Minibinder substitutions against a Paracidovorax avenae SCO4402 family protein

The target is the SCO4402 family protein from Paracidovorax avenae.

Target sequence: MSERIFKYPFLRRELLMCVQALSDKDYQREAWVNRKFPPGIEWDSLSVAVNFLFNDSGLSDDPAGAVGLFLLENEMDGIIEIMRRMDIIFEKYGDHCSDLDYISRPEWNDVIMSAKSLLALMVENNEKYKFDPSRVD

Starting binder sequence: MKKRRAKVEATVYKLDENHPSRPSRDNRKELASLTFEVEVEEDSTLLLVVPVSEGDVVEVPIPILDSDAQFHGANLPGPRRLLVKITYLD

Predicted structure:
Amino acid sequence: MSERIFKYPFLRRELLMCVQALSDKDYQREAWVNRKFPPGIEWDSLSVAVNFLFNDSGLSDDPAGAVGLFLLENEMDGIIEIMRRMDIIFEKYGDHCSDLDYISRPEWNDVIMSAKSLLALMVENNEKYKFDPSRVD
Amino acid sequence: MKKRRAKVEATVYKLDENHPSRPSRDNRKELASLTFEVEVEEDSTLLLVVPVSEGDVVEVPIPILDSDAQFHGANLPGPRRLLVKITYLD
């Protein structure tokens, strides 16, 4: 198996799962609000996505530094846009609301649409460069 | 399969589910950390056992890859987040 396109394939998989979760409002209601997690997910919430994007991945501080590690250059604008749209919501409503409250705001639809666009690009890039996120072992 | 010496750094955080951790990291507290060195084989799996609170542990299987470093995250109820960084020393 030749997985050398990303130096950190587990971070690539985590980013894909994060973006997929942000793109799917029905999933957000079932997992984040109703605590009904599909097989393979022990826990998920908005706070998980925020921690990954803003704190743990380095994407908030230096998205260009992720290129070649778990991101491609043409994906960078999409991830920046998702984080920017999330910041608009947190600035407007504060950061102490429930997940239900956030996903119910009209501005959350912009986050979903940005995530859908980035997900489509990431899936296309995974296929182009033969990266299989289900096989990072 | 080649054997490599690795430095493993694992940290567990408690997250505040009602306070997203934007730039200030106000919504999380370090519960545990550990650092150790181990010899690993490529294509093997390292089973990491991390104490996360009194009397509770998390077991995380981590496949070893042919790379200079690895970074792995796991999300757990509580909510808690485990971060693991593996740096190869050879």

Every structure and binding outcome here is a computed prediction, with no experimental measurement behind it.

1. Once binder aspartate 68 is changed to asparagine, the mutant is predicted to bind more loosely than the starting design. Asp68, in a binder loop, lies against target Lys7 and forms a salt bridge with it. Asparagine has a similar shape but no charge, so losing that pairing is a plausible cause, although the mutant cannot be placed reliably on the target. The starting design remains the template, the best design so far and the basis for the next mutant.

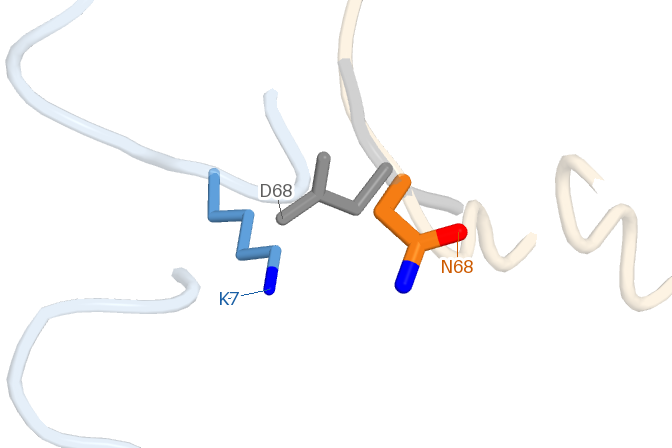
Aspartate 68 to asparagine, overlaid on the template's pose, with the old side chain in gray, the new one in orange and target Lys7 in blue. Only one of the repeated predictions is pictured each time, with dashes for its possible hydrogen bonds; a bond that most other predictions lack is treated as absent in the text.

2. Substituting alanine 69 to glutamate greatly improves predicted binding relative to the template. On binder strand 5, Ala69 simply rests against target Tyr8, whereas the longer, polar glutamate hydrogen bonds to it, which probably contributes to the gain. Elsewhere, binder Leu15 meets target Val48. Binder Asp68 lets go of target Lys7, so that salt bridge appears dispensable here. This mutant becomes the template.

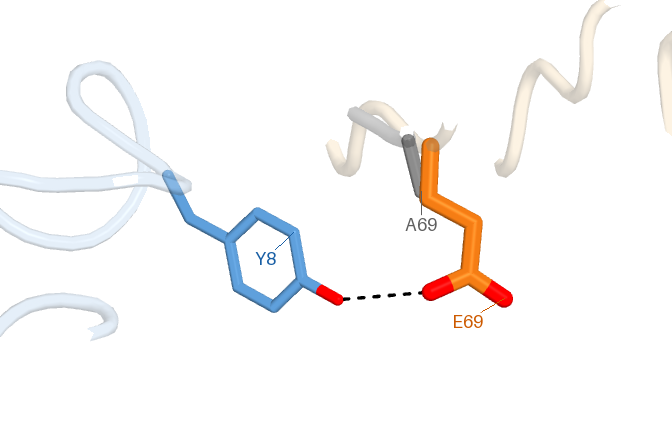
Alanine 69 to glutamate, shown with target Tyr8.

3. After arginine 28 to lysine, computed affinity stands above that of the template. On binder strand 2, lysine keeps the salt bridge to target Asp56 but gives up arginine's hydrogen bond to target Asn51. Nearby, binder Arg25 gains packing against target Phe54 and a salt bridge to target Asp87, and binder Asn27 hydrogen bonds to the backbone of target Ser47. The smaller charged group may let the adjoining loop settle better. Lys28 is carried forward.

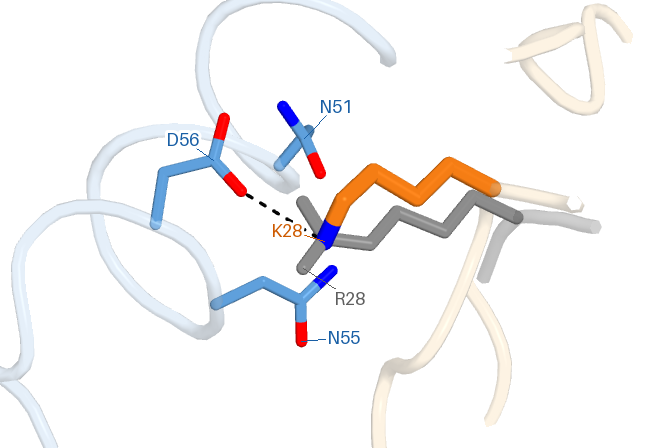
Arginine 28 to lysine, with target Asn51, Asn55 and Asp56.

4. Asparagine 75 to tyrosine, compared with the template: predicted binding is worse. This strand 5 position keeps its contact with target Val48 and adds a hydrogen bond to target Asn51 and a backbone-to-backbone one with target Trp43. Farther off, binder Leu65 trades target Phe10 for Val136 and Asp137, and binder Pro63 loses target Phe10 and Asp137. Accommodating the ring may cost more around Phe10 than it gains locally. Asn75 stays.

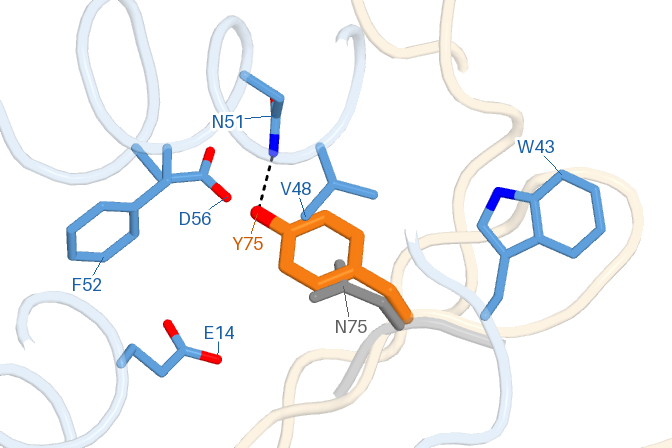
Asparagine 75 to tyrosine, among target Glu14, Trp43, Val48, Asn51, Phe52 and Asp56.

5. With proline 77 changed to leucine, the binder is expected to hold the target far more loosely. Pro77 on binder strand 5 sits against target Trp43, while leucine only grazes that residue and neighboring Glu42. Binder Arg25 and Asn27 also lose the contacts gained in mutant 3, suggesting that the larger side chain shifts the binder. New salt bridges (binder Glu17 to target Arg35, binder Glu69 to target Lys7) and a backbone hydrogen bond from binder Asp66 to target Arg4 do not compensate. The template is unchanged.

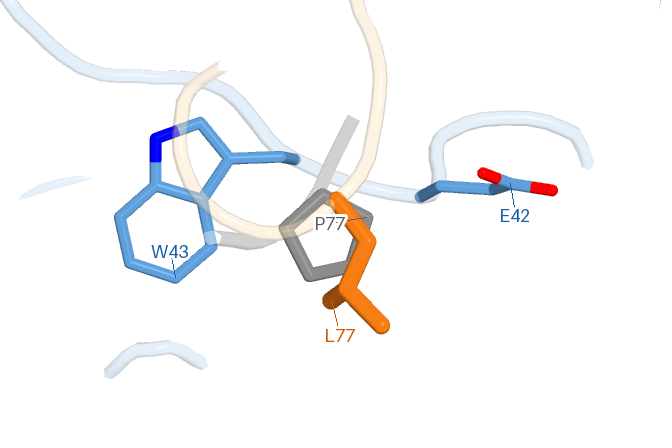
Proline 77 to leucine, beside target Glu42 and Trp43.

6. For glutamate 69 to histidine, the prediction is much weaker binding than the template's. Binder Glu69 hydrogen bonds to target Tyr8, and the mutant yields no dependable bound arrangement to compare with that. A mostly neutral ring presumably cannot reproduce the geometry or charge of the flexible carboxylate. Glu69 is kept.

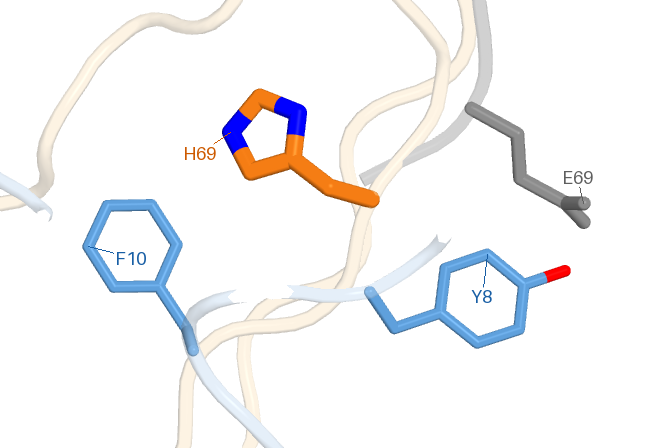
Glutamate 69 to histidine, overlaid on the template's pose near target Tyr8 and Phe10.

7. Modelled affinity after proline 77 to methionine falls far below the template's. Methionine lies against target Glu42 instead of Trp43. Binder Glu69 gains contacts with target Lys7 and Tyr8, and binder Phe71 with target Leu11, but binder Arg25 and Asn27 lose the same contacts as in mutant 5. Both results suggest that a long side chain here unsettles that loop. The substitution is dropped.

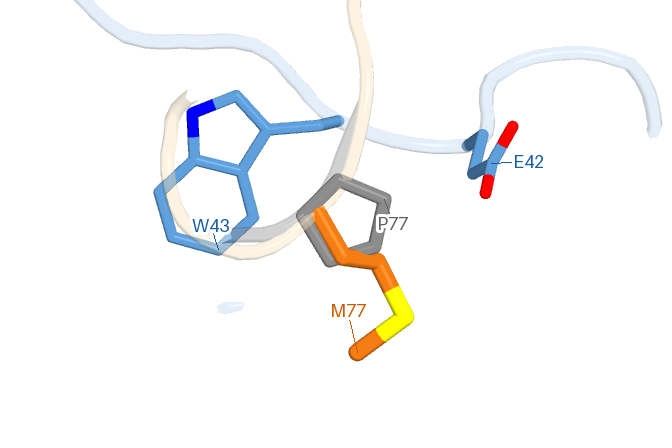
Proline 77 to methionine, beside target Glu42 and Trp43.

8. Proline 79 to tyrosine, set against the template: far worse predicted binding. Pro79, on binder strand 6, joins Pro77 in touching target Trp43. The mutant's placement is uncertain, but a large aromatic ring may not fit where the compact proline meets the indole. The template stands.

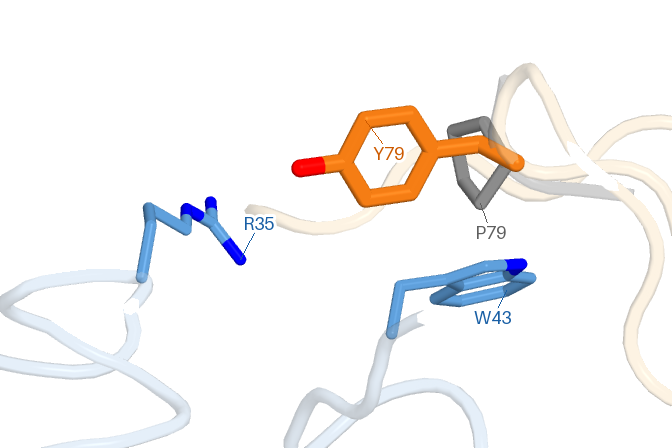
Proline 79 to tyrosine, with target Arg35 and Trp43.

9. Once leucine 15 is changed to valine, the binder is predicted to attach much more weakly. Leu15 reaches from binder strand 1 to Val48 and Asn51 on a target helix. Valine is also hydrophobic but shorter, and may fail to span the gap, though no reliable complex is available to confirm this. Leu15 is retained.

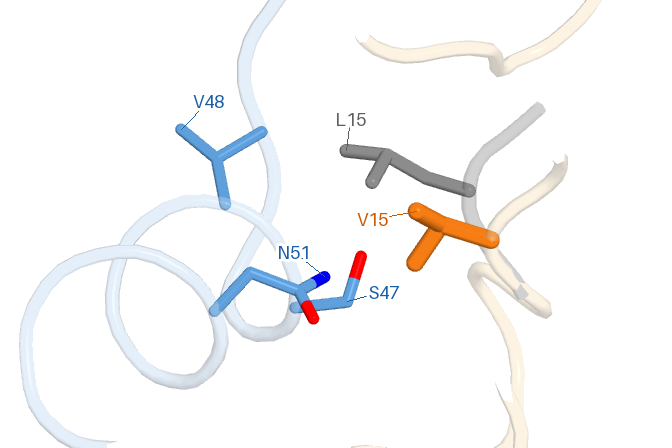
Leucine 15 to valine, with target Ser47, Val48 and Asn51.

10. Substituting glutamate 17 to leucine sharply weakens computed binding relative to the template. In the template, this binder loop residue only brushes target Ser47, and the mutant has no well-defined position on the target. So slight a contact does not explain so large a loss. Glu17 stays.

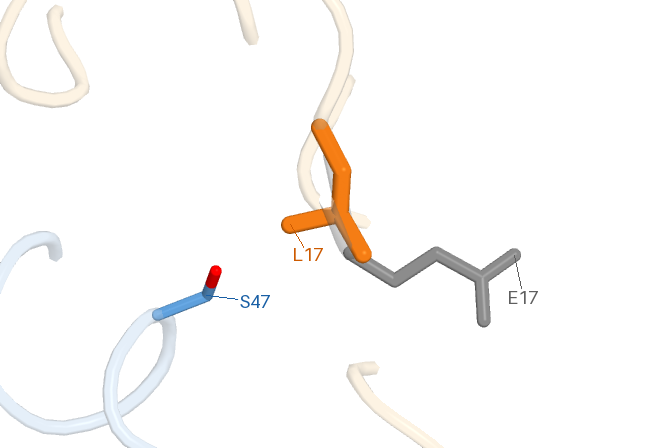
Glutamate 17 to leucine, overlaid on the template's pose near target Ser47.

11. After histidine 19 to asparagine, predicted affinity lies below the template's. His19, in a binder loop, hardly reaches target Asp95, while asparagine rests against target His96. Binder Glu17 gains a hydrogen bond to target Ser45, and binder Pro20 meets target Leu46 and Ser47. However, binder Arg25 parts from target Phe54 and Asp87, which may outweigh these additions. The substitution is not kept.

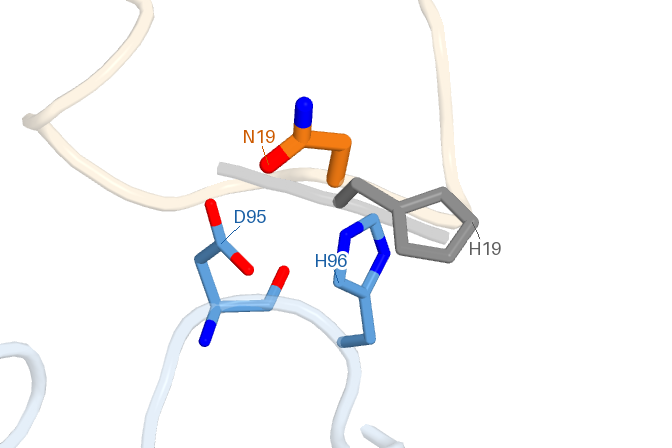
Histidine 19 to asparagine, with target Asp95 and His96.

12. Arginine 22 to methionine, versus the template: modelled binding is far worse. Binder loop residue Arg22 lies against target Asp87, whereas methionine only skims target Phe90 and Asp95. Binder Arg25 again loses target Phe54 and Asp87, and binder Leu83 loses target Asp56. A positive charge near this acidic patch probably helps hold the loop in place. Arg22 remains.

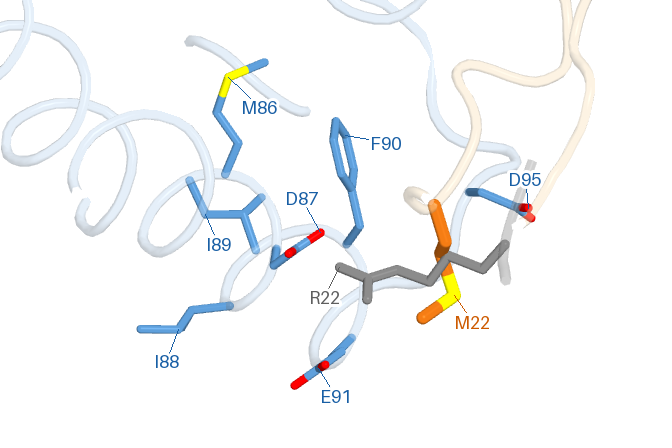
Arginine 22 to methionine, with target Met86 through Glu91 and Asp95.

13. With histidine 19 to valine, phenylalanine 71 to leucine, proline 77 to alanine and proline 79 to glycine made together, the binder is predicted to bind more tightly. Where His19 made little contact, binder Val19 nestles among target Leu46, Val50, Phe90 and Tyr102, and its backbone hydrogen bonds to that of target Asp95. On strand 5, binder Leu71 keeps target Tyr8 and adds Leu11, while binder Glu69 now also presses against Tyr8. Binder Ala77 exchanges target Trp43 for packing and a backbone hydrogen bond with target Glu42, and binder Gly79 retains only a glancing contact with Trp43. Filling the hydrophobic pocket with valine is an appealing explanation, but no substitution is tested alone. All four enter the template.

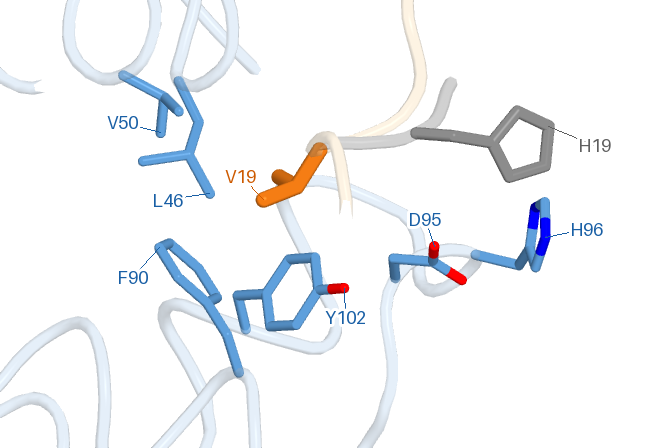
Histidine 19 to valine, with target Leu46, Val50, Phe90, Asp95, His96 and Tyr102.

14. For glycine 78 to proline, predicted binding is greatly reduced relative to the new template. Gly78, in the binder loop between strands 5 and 6, scarcely contacts target Trp43, so lost packing is an unlikely cause. Proline may forbid a backbone turn that glycine allows, although the mutant's model is too uncertain to show this. Gly78 is kept.

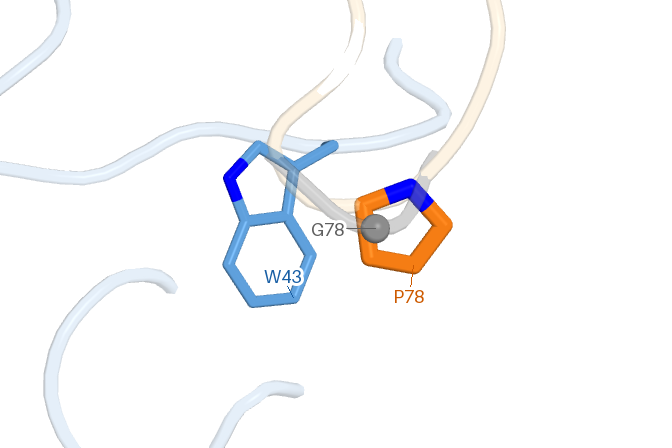
Glycine 78 to proline, beside target Trp43.

15. After aspartate 16 to asparagine, glutamate 69 to lysine, leucine 76 to phenylalanine and arginine 81 to tyrosine, expected affinity stands far below the template's. In the template, binder loop residue Asp16 makes a backbone hydrogen bond to target Ser47. On binder strand 5, Glu69 bonds to target Tyr8 and Leu76 touches target Glu42, and on strand 6, Arg81 forms salt bridges with target Glu14 and Asp56. The mutant gives no trustworthy complex. Reversing the charge at 69 and removing it at 81 are likely liabilities, but the four effects cannot be separated. None is carried forward.

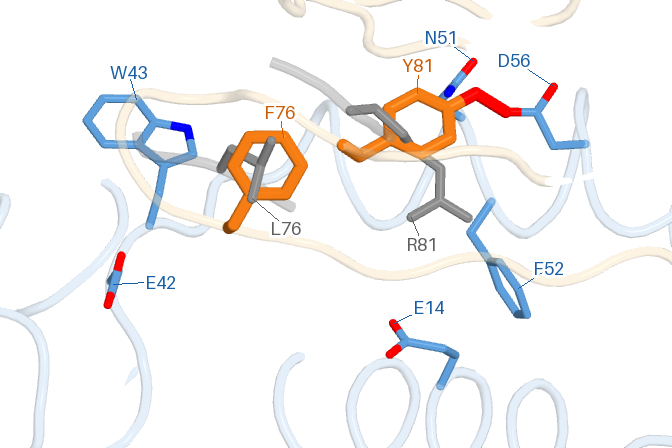
Arginine 81 to tyrosine and leucine 76 to phenylalanine, with target Glu14, Glu42, Trp43, Asn51, Phe52 and Asp56.

16. Valine 19 to leucine, histidine 72 to tryptophan, glycine 79 to phenylalanine and leucine 83 to phenylalanine, compared with the template: far worse predicted binding. In the template binder, Val19 fills its hydrophobic pocket, His72 on strand 5 touches target Phe10, Gly79 skirts target Trp43, and Leu83 on strand 6 meets target Asp56. Every substitution adds bulk, so crowding is plausible, but the mutant cannot be positioned with confidence and no single change can be blamed. The template is retained.

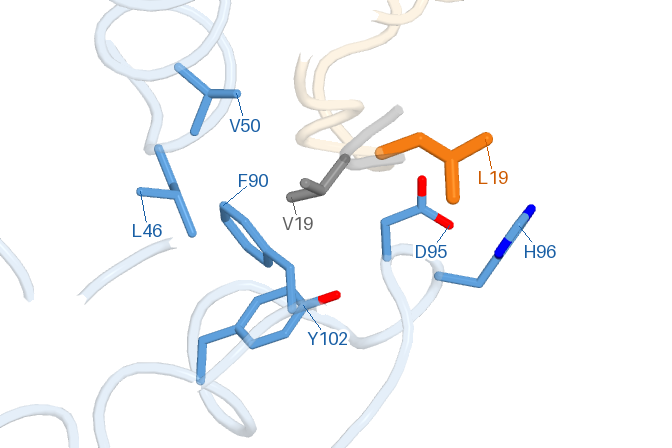
Valine 19 to leucine, with target Leu46, Val50, Phe90, Asp95, His96 and Tyr102.

The best design overall is mutant 13, which differs from the start by Val19, Lys28, Glu69, Leu71, Ala77 and Gly79. Its interface is modelled confidently, and it is predicted to bind far better than the starting design.

Final binder sequence: MKKRRAKVEATVYKLDENVPSRPSRDNKKELASLTFEVEVEEDSTLLLVVPVSEGDVVEVPIPILDSDEQLHGANLAGGRRLLVKITYLD

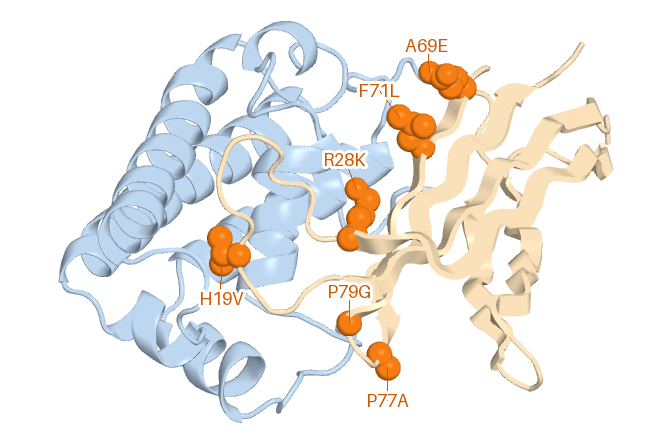
The whole final complex, with the target in pale blue, the binder in pale orange and the side chains that differ from the start as orange spheres.

The predictions favor a binder that meets the target's acidic residues with positive charges: Lys28 at target Asp56, Arg81 at target Glu14 and Asp56, and Arg22 and Arg25 in the loop facing target Asp87. Single substitutions support glutamate at binder position 69, hydrogen bonding to target Tyr8, and lysine over arginine at 28. They also favor keeping binder Glu17 and Asp68, for less clear reasons.

Hydrophobic contacts appear to depend on size. Binder position 15 favors leucine's reach toward target Val48. Val19 in the pocket of target Leu46, Val50, Phe90 and Tyr102, Leu71 against target Tyr8 and Leu11, and the small Ala77 and Gly79 are favored as a set. The binder turn beside target Glu42 and Trp43 fares best with compact side chains and glycine at 78.

The predictions argue against long or aromatic side chains at binder positions 75, 77 and 79, proline at 78, and replacing Glu69 or Arg22. They also argue against gaining local contacts at the expense of others, since every mutant seen to pull binder Arg25 away from target Phe54 and Asp87 is predicted to bind more weakly.